The target is a response regulator from Burkholderiales, possibly just one domain of it.

Target sequence: MPQTQATAASPNPLHILLVDDDEFLLDLMKDTLLDLGATTVVLARNGIEGLKLFKQASPKPNLIICDLCMPQLGGMELLSHLSREACQAEVLIMSGHNLTPPKDQHWNLSNYSGPVLNLAEKLARIQGIKVRATFEKPITRIKVVDMLKAVGFDVKE

Starting minibinder sequence: MNVIDDIVEILSEIIKLISEDDPDDEKLIEKFRELVKKFDKGDFESLEEFREELLKLLEERRQ

The predicted pose of the binder on its target:
């Protein structure tokens, strides 16, 4: 009976900070991430809470999954603050529908997020934040698997 | 403090304004889209120029 130690100390333990104002999505993603082998998943409901939890964390998150558009402190503002906290985590950005609007559709809130997502990614990288990829909502289990693969995590299954 | 922090703050304000008003913001949204496209192509001379254009857009909307 092995138990022990910790083999929990998988070779690449994954400590995730997940930031999104949709509490239902947070709970579903946490369960999915843990099922796929993440070591810890800490949930934040907005950018202010995300920054606070990052500062308090020990060990620090090595993966941050962050919504771009949140009330209060948004994702871009969160990443800018994190750049001043010596953040070494890899970052995945989530955004709402339509990362690139259809050519014949009128721009509105639901379909302009793609260009803003590209901009947020570039600005974060200029500040030294390690943005690895972006993902469009809705988030499915397959997308969560893809998120983990994007950061080099060996997904079991 | 630095130009990127300013850009992030201005962008956050523009995004909030667009989220709150739908019909009268079509021209603002179109101008915003073109600025973001220009930045994505690398066609601004500097980050300061980009910040300045975003600020002009924000100021137009607030009037």
């Amino acid at each position: 009976m092995p138990q022990t130690q910790a083999t929990a100390a998988s070779p690449n333990p994954l400590h995730i900070l997940l930031v999104d104002d949709d509490e239902f999505l947070l709970d579903l993603m946490k369960d999915t991430l843990l099922d796929l082998g993440a070591t810890t998943v800490v949930l934040a409901r907005n950018g202010i809470e995300g920054l606070k939890l990052f500062k308090q964390a020990s060990p620090k998150p090595n993966l941050i999954i962050c919504d771009l558009c949140m009330p209060q402190l948004g994702g871009m503002e969160l990443l800018s603050h994190l750049s001043r906290e010596a953040c070494q985590a890899e970052v995945l950005i989530m955004s709402g529908h339509n990362l690139t609007p259809p050519k014949d559709q009128h721009w509105n809130l639901s379909n302009y997020s793609g260009p803003v997502l590209n901009l947020a990614e570039k600005l974060a990288r200029i500040q030294g934040i390690k943005v690895r990829a972006t993902f469009e909502k809705p988030i499915t289990r397959i997308k969560v698997v893809d998120m983990l693969k994007a950061v080099g995590f060996d997904v079991k299954e | 403090m630095n130009v990127i922090d300013d850009i992030v703050e201005i962008l956050s304000e523009i995004i909030k304004l667009i989220s709150e008003d739908d019909p009268d913001d079509e021209k603002l949204i179109e101008k915003f889209r073109e600025l973001v496209k220009k930045f994505d192509k690398g066609d601004f001379e500097s980050l300061e120029e980009f910040r300045e254009e975003l600020l002009k857009l924000l100021e137009e909307r607030r009037q």

All structures and effects described here come from computation, not from experiment.

## Variant 1: I7H

The first parent, the starting design, cannot be placed reliably on the target, so I7 in binder helix 1 has no known partner. I7H is predicted to destabilize the complex. The placement stays uncertain, leaving no contacts to explain the loss.

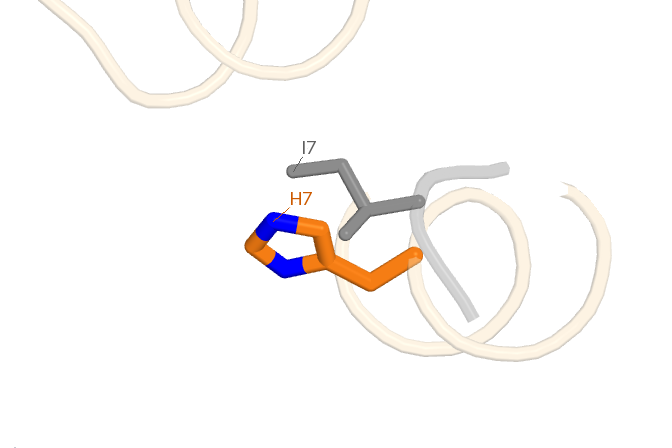
I7H, with the old binder overlaid on the new pose and the old side chain gray, the new orange; target residues, blue in these close-ups, are too distant to appear. These views use one predicted model apiece and draw its polar contacts as dashes; the discussion ignores those that don't recur across predictions.

## Variant 2: F39Q

F39Q puts a polar amide in helix 2, replacing a ring with no assignable contacts. Predicted stability is essentially unchanged. With neither design docking convincingly, this says little about the position, and the parent stays.

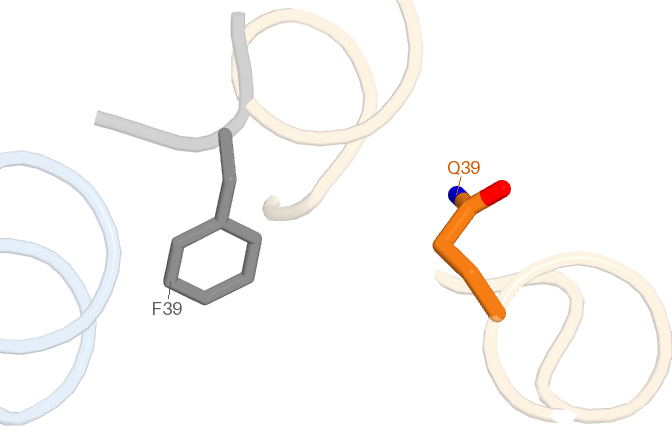
F39Q, with the old binder overlaid on the new pose and no target residue near enough to draw.

## Variant 3: I4L + L11K + I18E + F39I

These changes replace hydrophobic residues in helices 1 and 2, none with an established partner. Together they are predicted to destabilize the complex. The pose remains undefined; the new charges may disrupt a nonpolar face, but no change can be singled out.

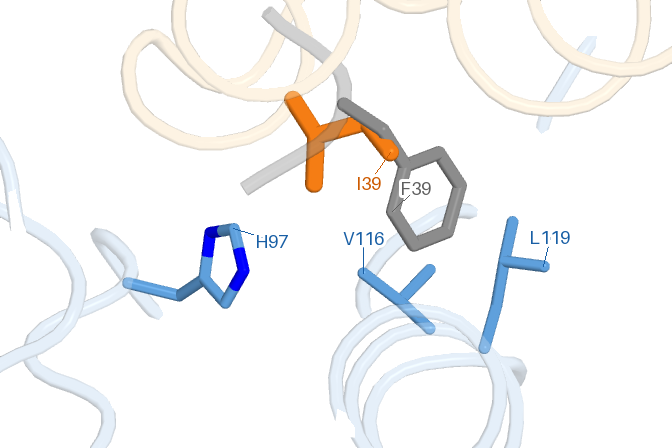
F39I near target H97, V116 and L119, with the old binder overlaid on the new pose.

## Variant 4: D21G + D40N

Two binder aspartates without known contacts are replaced, D21 in a loop and D40 in helix 2. The pair is predicted to stabilize the complex greatly and becomes the parent.

A defined pose now appears. Binder N40 hydrogen-bonds to the backbone of target P115 and L119, and its own backbone bonds to target K122. G21 makes no lasting contact. Unlike aspartate, asparagine can donate a hydrogen bond to a backbone carbonyl, a plausible reason for the gain, though glycine may also help by relaxing the loop.

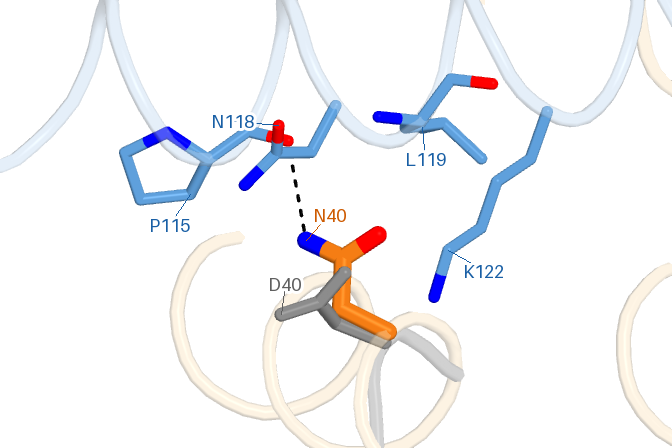
D40N with target P115, N118, L119 and K122.

## Variant 5: E9K + I15L + E26A + N40Q

In helix 1, E9 has no steady partner and I15 grazes target C69, M76 and V116. In helix 2, E26 lies against target H106 and hydrogen-bonds to it, while N40 makes the bonds just described. A large destabilization is predicted, and the defined pose disappears. Alanine cannot keep the bond to H106, and the longer glutamine may misplace its amide, but their effects cannot be separated from the others.

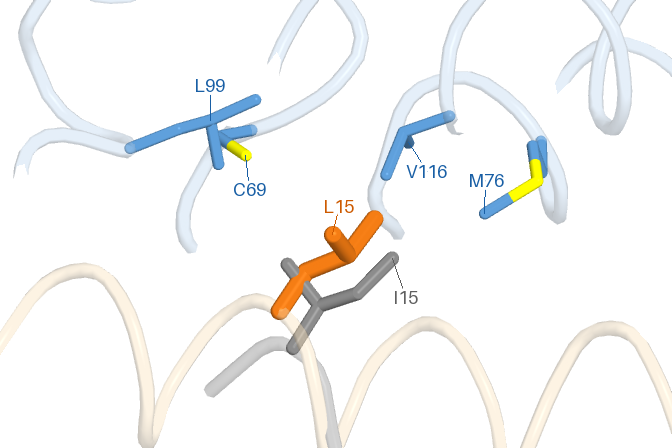
I15L with target C69, M76, L99 and V116.

## Variant 6: I15L + S19R + E26K + F39Y

Binder I15 and E26 have the same partners as before, S19 in helix 1 brushes target N98, and F39 rests on target L119 and K122. This combination is predicted to destabilize the complex severely. No reliable pose survives. Charge reversal beside target H106 and a hydroxyl near L119 are both possible causes.

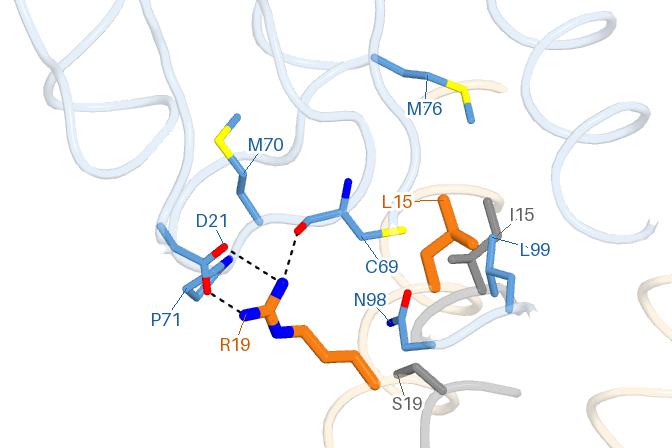
I15L + S19R with target D21, C69, M70, P71, M76, N98 and L99.

## Variant 7: F39Y

Here F39Y stands alone, adding a hydroxyl to the ring that meets target L119 and K122. The prediction is a strongly destabilized complex.

Y39 keeps L119 but loses K122. Elsewhere, binder I15 settles on target C69, and binder E9 comes close to the like-charged target E77. The hydroxyl probably fits poorly in this largely nonpolar site, and it could account for much of the previous variant's loss.

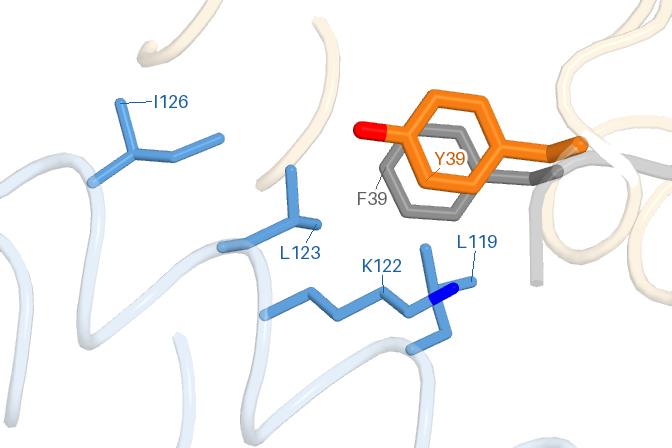
F39Y with target L119, K122, L123 and I126.

## Variant 8: I29W

I29 in helix 2 leans on target W107. Enlarging it to tryptophan is predicted to leave stability about the same, so the parent stays. W29 reaches target Y112 as well as W107, which suggests that this site has room for bulk without rewarding it.

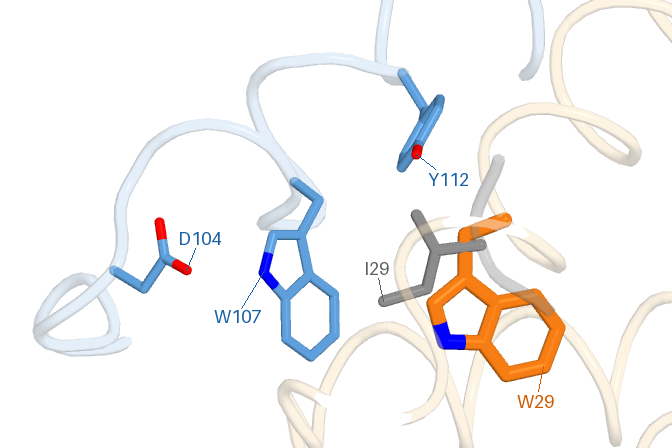
I29W with target D104, W107 and Y112.

## Variant 9: S12F

The small, polar S12 in helix 1 sits against target E77. S12F is predicted to destabilize the complex sharply. F12 still meets E77, but the binder shifts: its F39 gains target L123 and its I29 leaves target W107. A bulky ring beside a carboxylate likely forces the helix out of place.

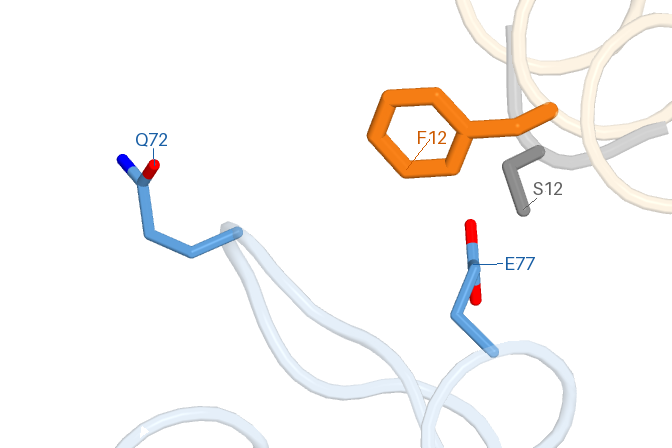
S12F with target Q72 and E77.

## Variant 10: I4F

Near the start of helix 1, I4 contacts target I126 and Q127. Phenylalanine here is predicted to destabilize the complex. F4 retains only Q127, and the pose moves, bringing binder I15 onto target L73. The rigid ring seems unable to fit against I126 as an aliphatic chain does.

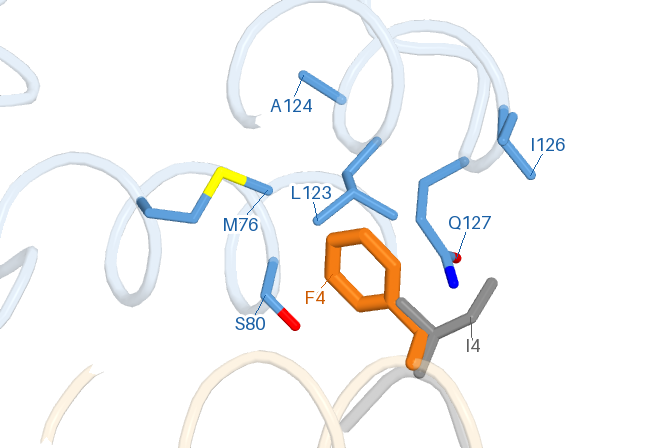
I4F with target M76, S80, L123, A124, I126 and Q127.

## Variant 11: F32M

F32 in helix 2 presses on target V116. With methionine in its place, the complex is predicted to be heavily destabilized. M32 hardly reaches V116. The slimmer, more flexible chain may leave a gap at the interface or give the binder's own helices less support.

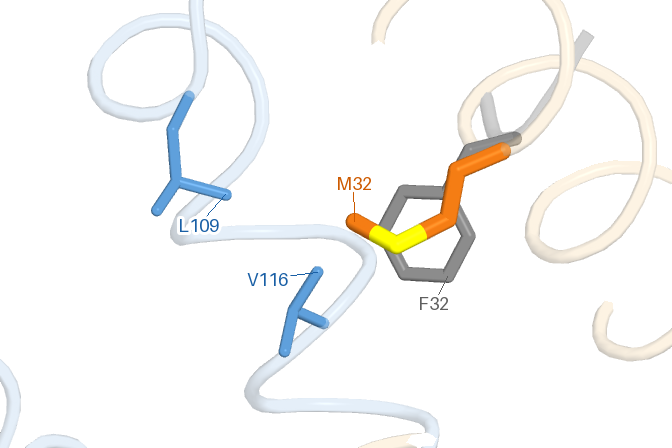
F32M with target L109 and V116.

## Variant 12: L11E + E26V

L11 in helix 1 lies on target M76 and L119, and binder E26 bonds to target H106. Changing both is predicted to destabilize the complex greatly. The binder no longer docks in a defined way. Burying a carboxylate among nonpolar residues is a likely cost, although the loss of the H106 bond may contribute.

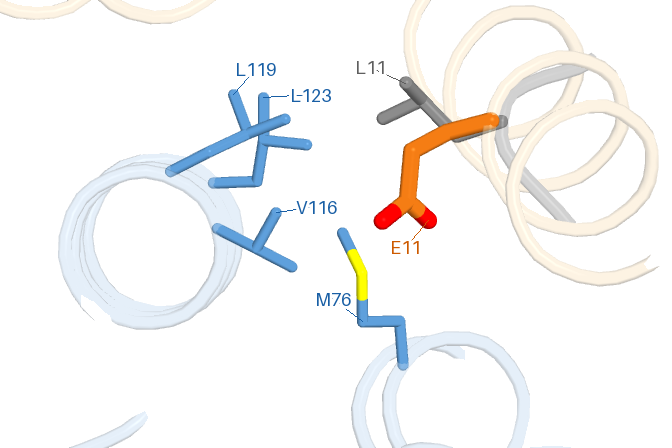
L11E with target M76, V116, L119 and L123.

## Variant 13: V8R

V8 in helix 1 is tucked against target M76 and E77. V8R is predicted to destabilize the complex. R8 touches the same residues and forms no salt bridge with E77, so the contacts do not explain the loss. A nearby opposite charge is no guarantee of a useful pairing.

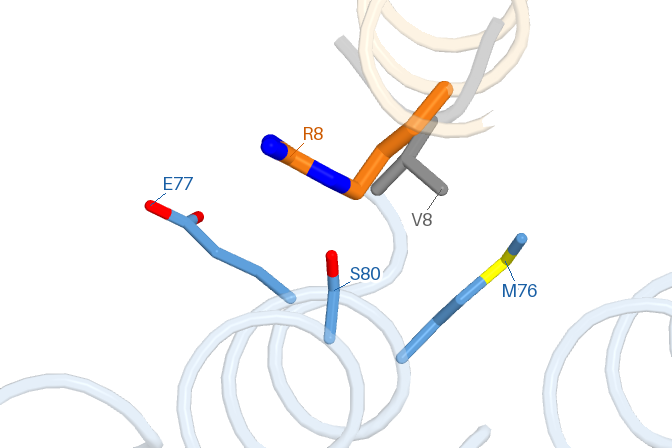
V8R with target M76, E77 and S80.

## Variant 14: I15V + E26D + I29V + R33K

These changes are all conservative. In the parent, I15 skims target C69, M76 and V116, E26 bonds to H106, I29 meets W107, and R33 in helix 2 lies on Y112. Predicted stability barely moves, and the parent is kept.

The pose shifts, placing V15 against target Q72, L73 and L109. V29 keeps target W107, while K33 touches W107 and Y112 and bonds to Y112 through its backbone. Binder D26 and F32 lose their partners. Gains and losses may cancel, and the H106 bond appears dispensable in this setting.

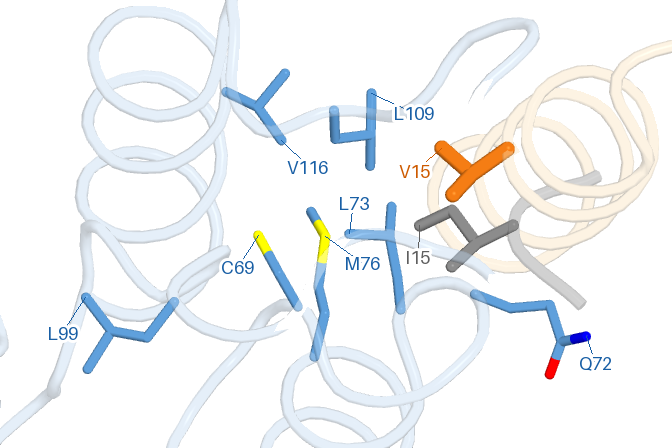
I15V with target C69, Q72, L73, M76, L99, L109 and V116.

## Variant 15: I4M

Binder I4, which meets target I126 and Q127, now becomes methionine. The change is predicted to be neutral and is not carried forward. M4 keeps both partners and adds target L123, which binder F39 also reaches. A flexible chain apparently adapts where phenylalanine does not, but the extra contact brings no clear benefit.

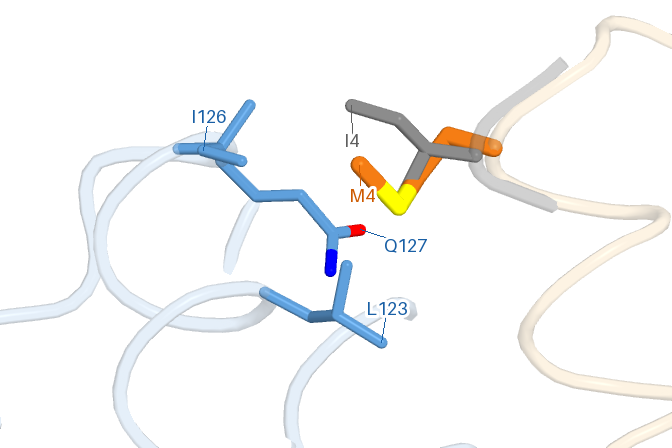
I4M with target L123, I126 and Q127.

## Variant 16: I18L + S19R + E20R + R33I

At the end of helix 1, I18 touches target W107, S19 brushes target N98, and E20 has no steady partner. Binder R33 lies on target Y112. The set is predicted to stabilize the complex and becomes the parent.

L18 and I33 keep their predecessors' partners, and R20 stays free. R19 now lies against target C69 and hydrogen-bonds to its backbone. Binder S12 gains a bond to target E77, and binder K37 and F39 reach target P115 and L123, respectively. Binder F32 loses target V116, and N40 loses its backbone bond to target K122.

Arginine's reach and a nonpolar residue on the tyrosine ring may both help, though neither is tested alone. S19R also appears in variant 6, where its companions could have masked any benefit.

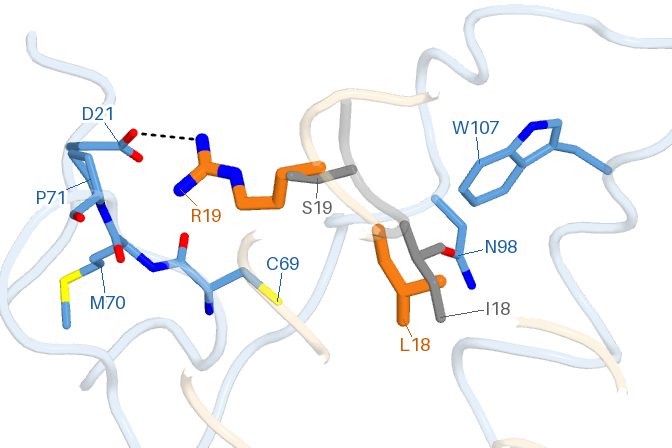
S19R + I18L with target D21, C69, M70, P71, N98 and W107.

## Variant 17: L11A

L11A trims the binder leucine that lies on target M76 and L119. It is predicted to stabilize the complex, giving a new parent.

A11 touches only M76, but binder I15 now packs against target M76 and V116, and binder L18 reaches target Y112. This comes despite the loss of hydrogen bonds from binder D5 and S12 to target S80 and E77, and of the contact between binder F39 and target L123. A smaller nonpolar side chain probably lets helix 1 seat more closely.

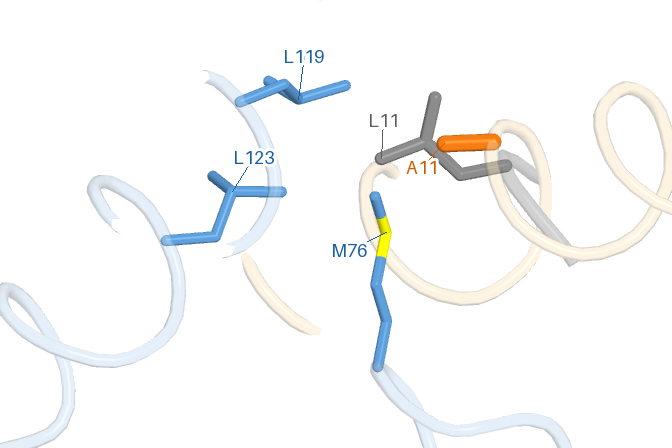
L11A with target M76, L119 and L123.

## Variant 18: A11M + I33R + V36W + F39M

Binder A11 meets target M76. Along helix 2, I33 contacts target Y112, V36 contacts P115 and L119, and F39 contacts L119 and K122. The complex is predicted to be drastically destabilized, and no dependable pose remains. Added bulk at 11 and 36 may crowd the interface, but losing the ring at 39 or restoring arginine at 33 could also matter.

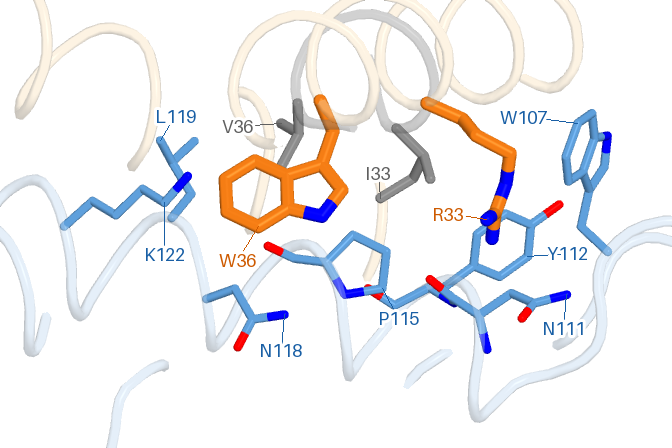
V36W + I33R with target W107, N111, Y112, P115, N118, L119 and K122.

## Variant 19: I29G

In this parent, I29 spans target W107 and Y112. Removing its side chain is predicted to have no appreciable effect, so the parent stays. G29 only grazes W107. Binder I15 and L18 move from target M76, V116 and Y112 to L109, and binder F39 regains target L123. Such repacking may compensate; as the tryptophan variant also suggests, size at 29 matters little.

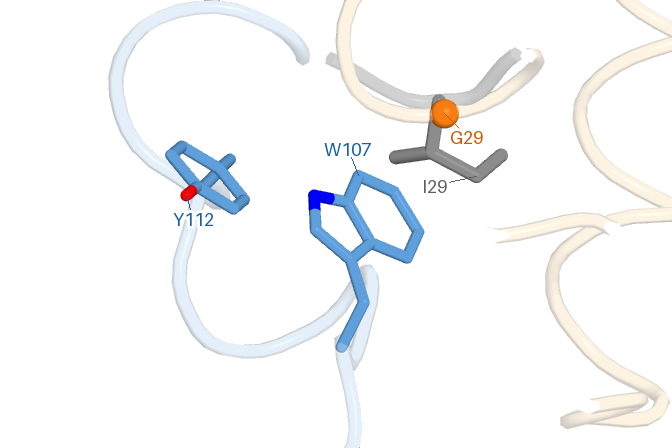
I29G with target W107 and Y112.

## The resulting design

The best design is variant 17, carrying L11A + I18L + S19R + E20R + D21G + R33I + D40N. It has a well-defined modelled interface and is predicted to form a far more stable complex than the starting design.

Final sequence: MNVIDDIVEIASEIIKLLRRGDPDDEKLIEKFIELVKKFNKGDFESLEEFREELLKLLEERRQ

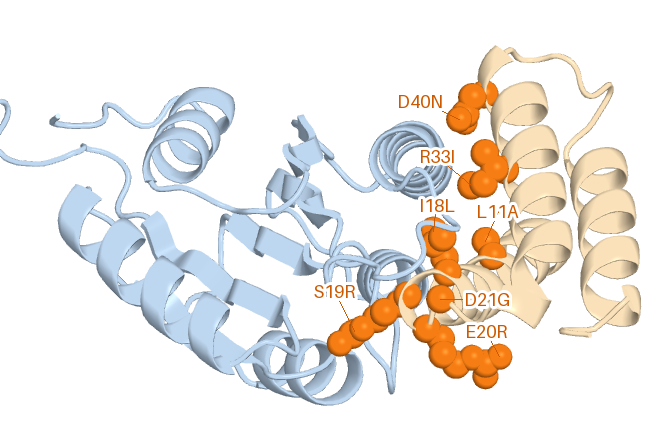
The whole final complex, with the target pale blue, the binder pale orange and the side chains that differ from the start as orange spheres.

## What the target wants

The predictions favor a closely fitting nonpolar face over the target's helices. On binder helix 1, this means an aliphatic chain at 4 against target I126 and Q127, I7 on L123, and V8, a small A11 and I15 around M76. Helix 2 sets I33 on target Y112, V36 on P115 and L119, and phenylalanine at 39 on L119 and K122. F50 in helix 3 also meets target L119. Binder F32 is worth keeping despite having no direct contact in the final model, whereas position 29 tolerates very different sizes.

Polar residues border this face. Binder N40 bonds to the backbone of target P115 and belongs to the pair of changes with the largest predicted gain. In the final model, binder R19 bonds to the backbone of target C69 and forms a salt bridge with target D21, binder D5 pairs with target R84, and binder E26 bonds to target H106.

The predictions disfavor phenylalanine at binder positions 4 and 12, arginine at 8, methionine at 32 and tyrosine at 39. Charge at 11 and tryptophan at 36 also look risky, though they appear only in combinations. Throughout, they favor a close fit over larger side chains or additional contacts.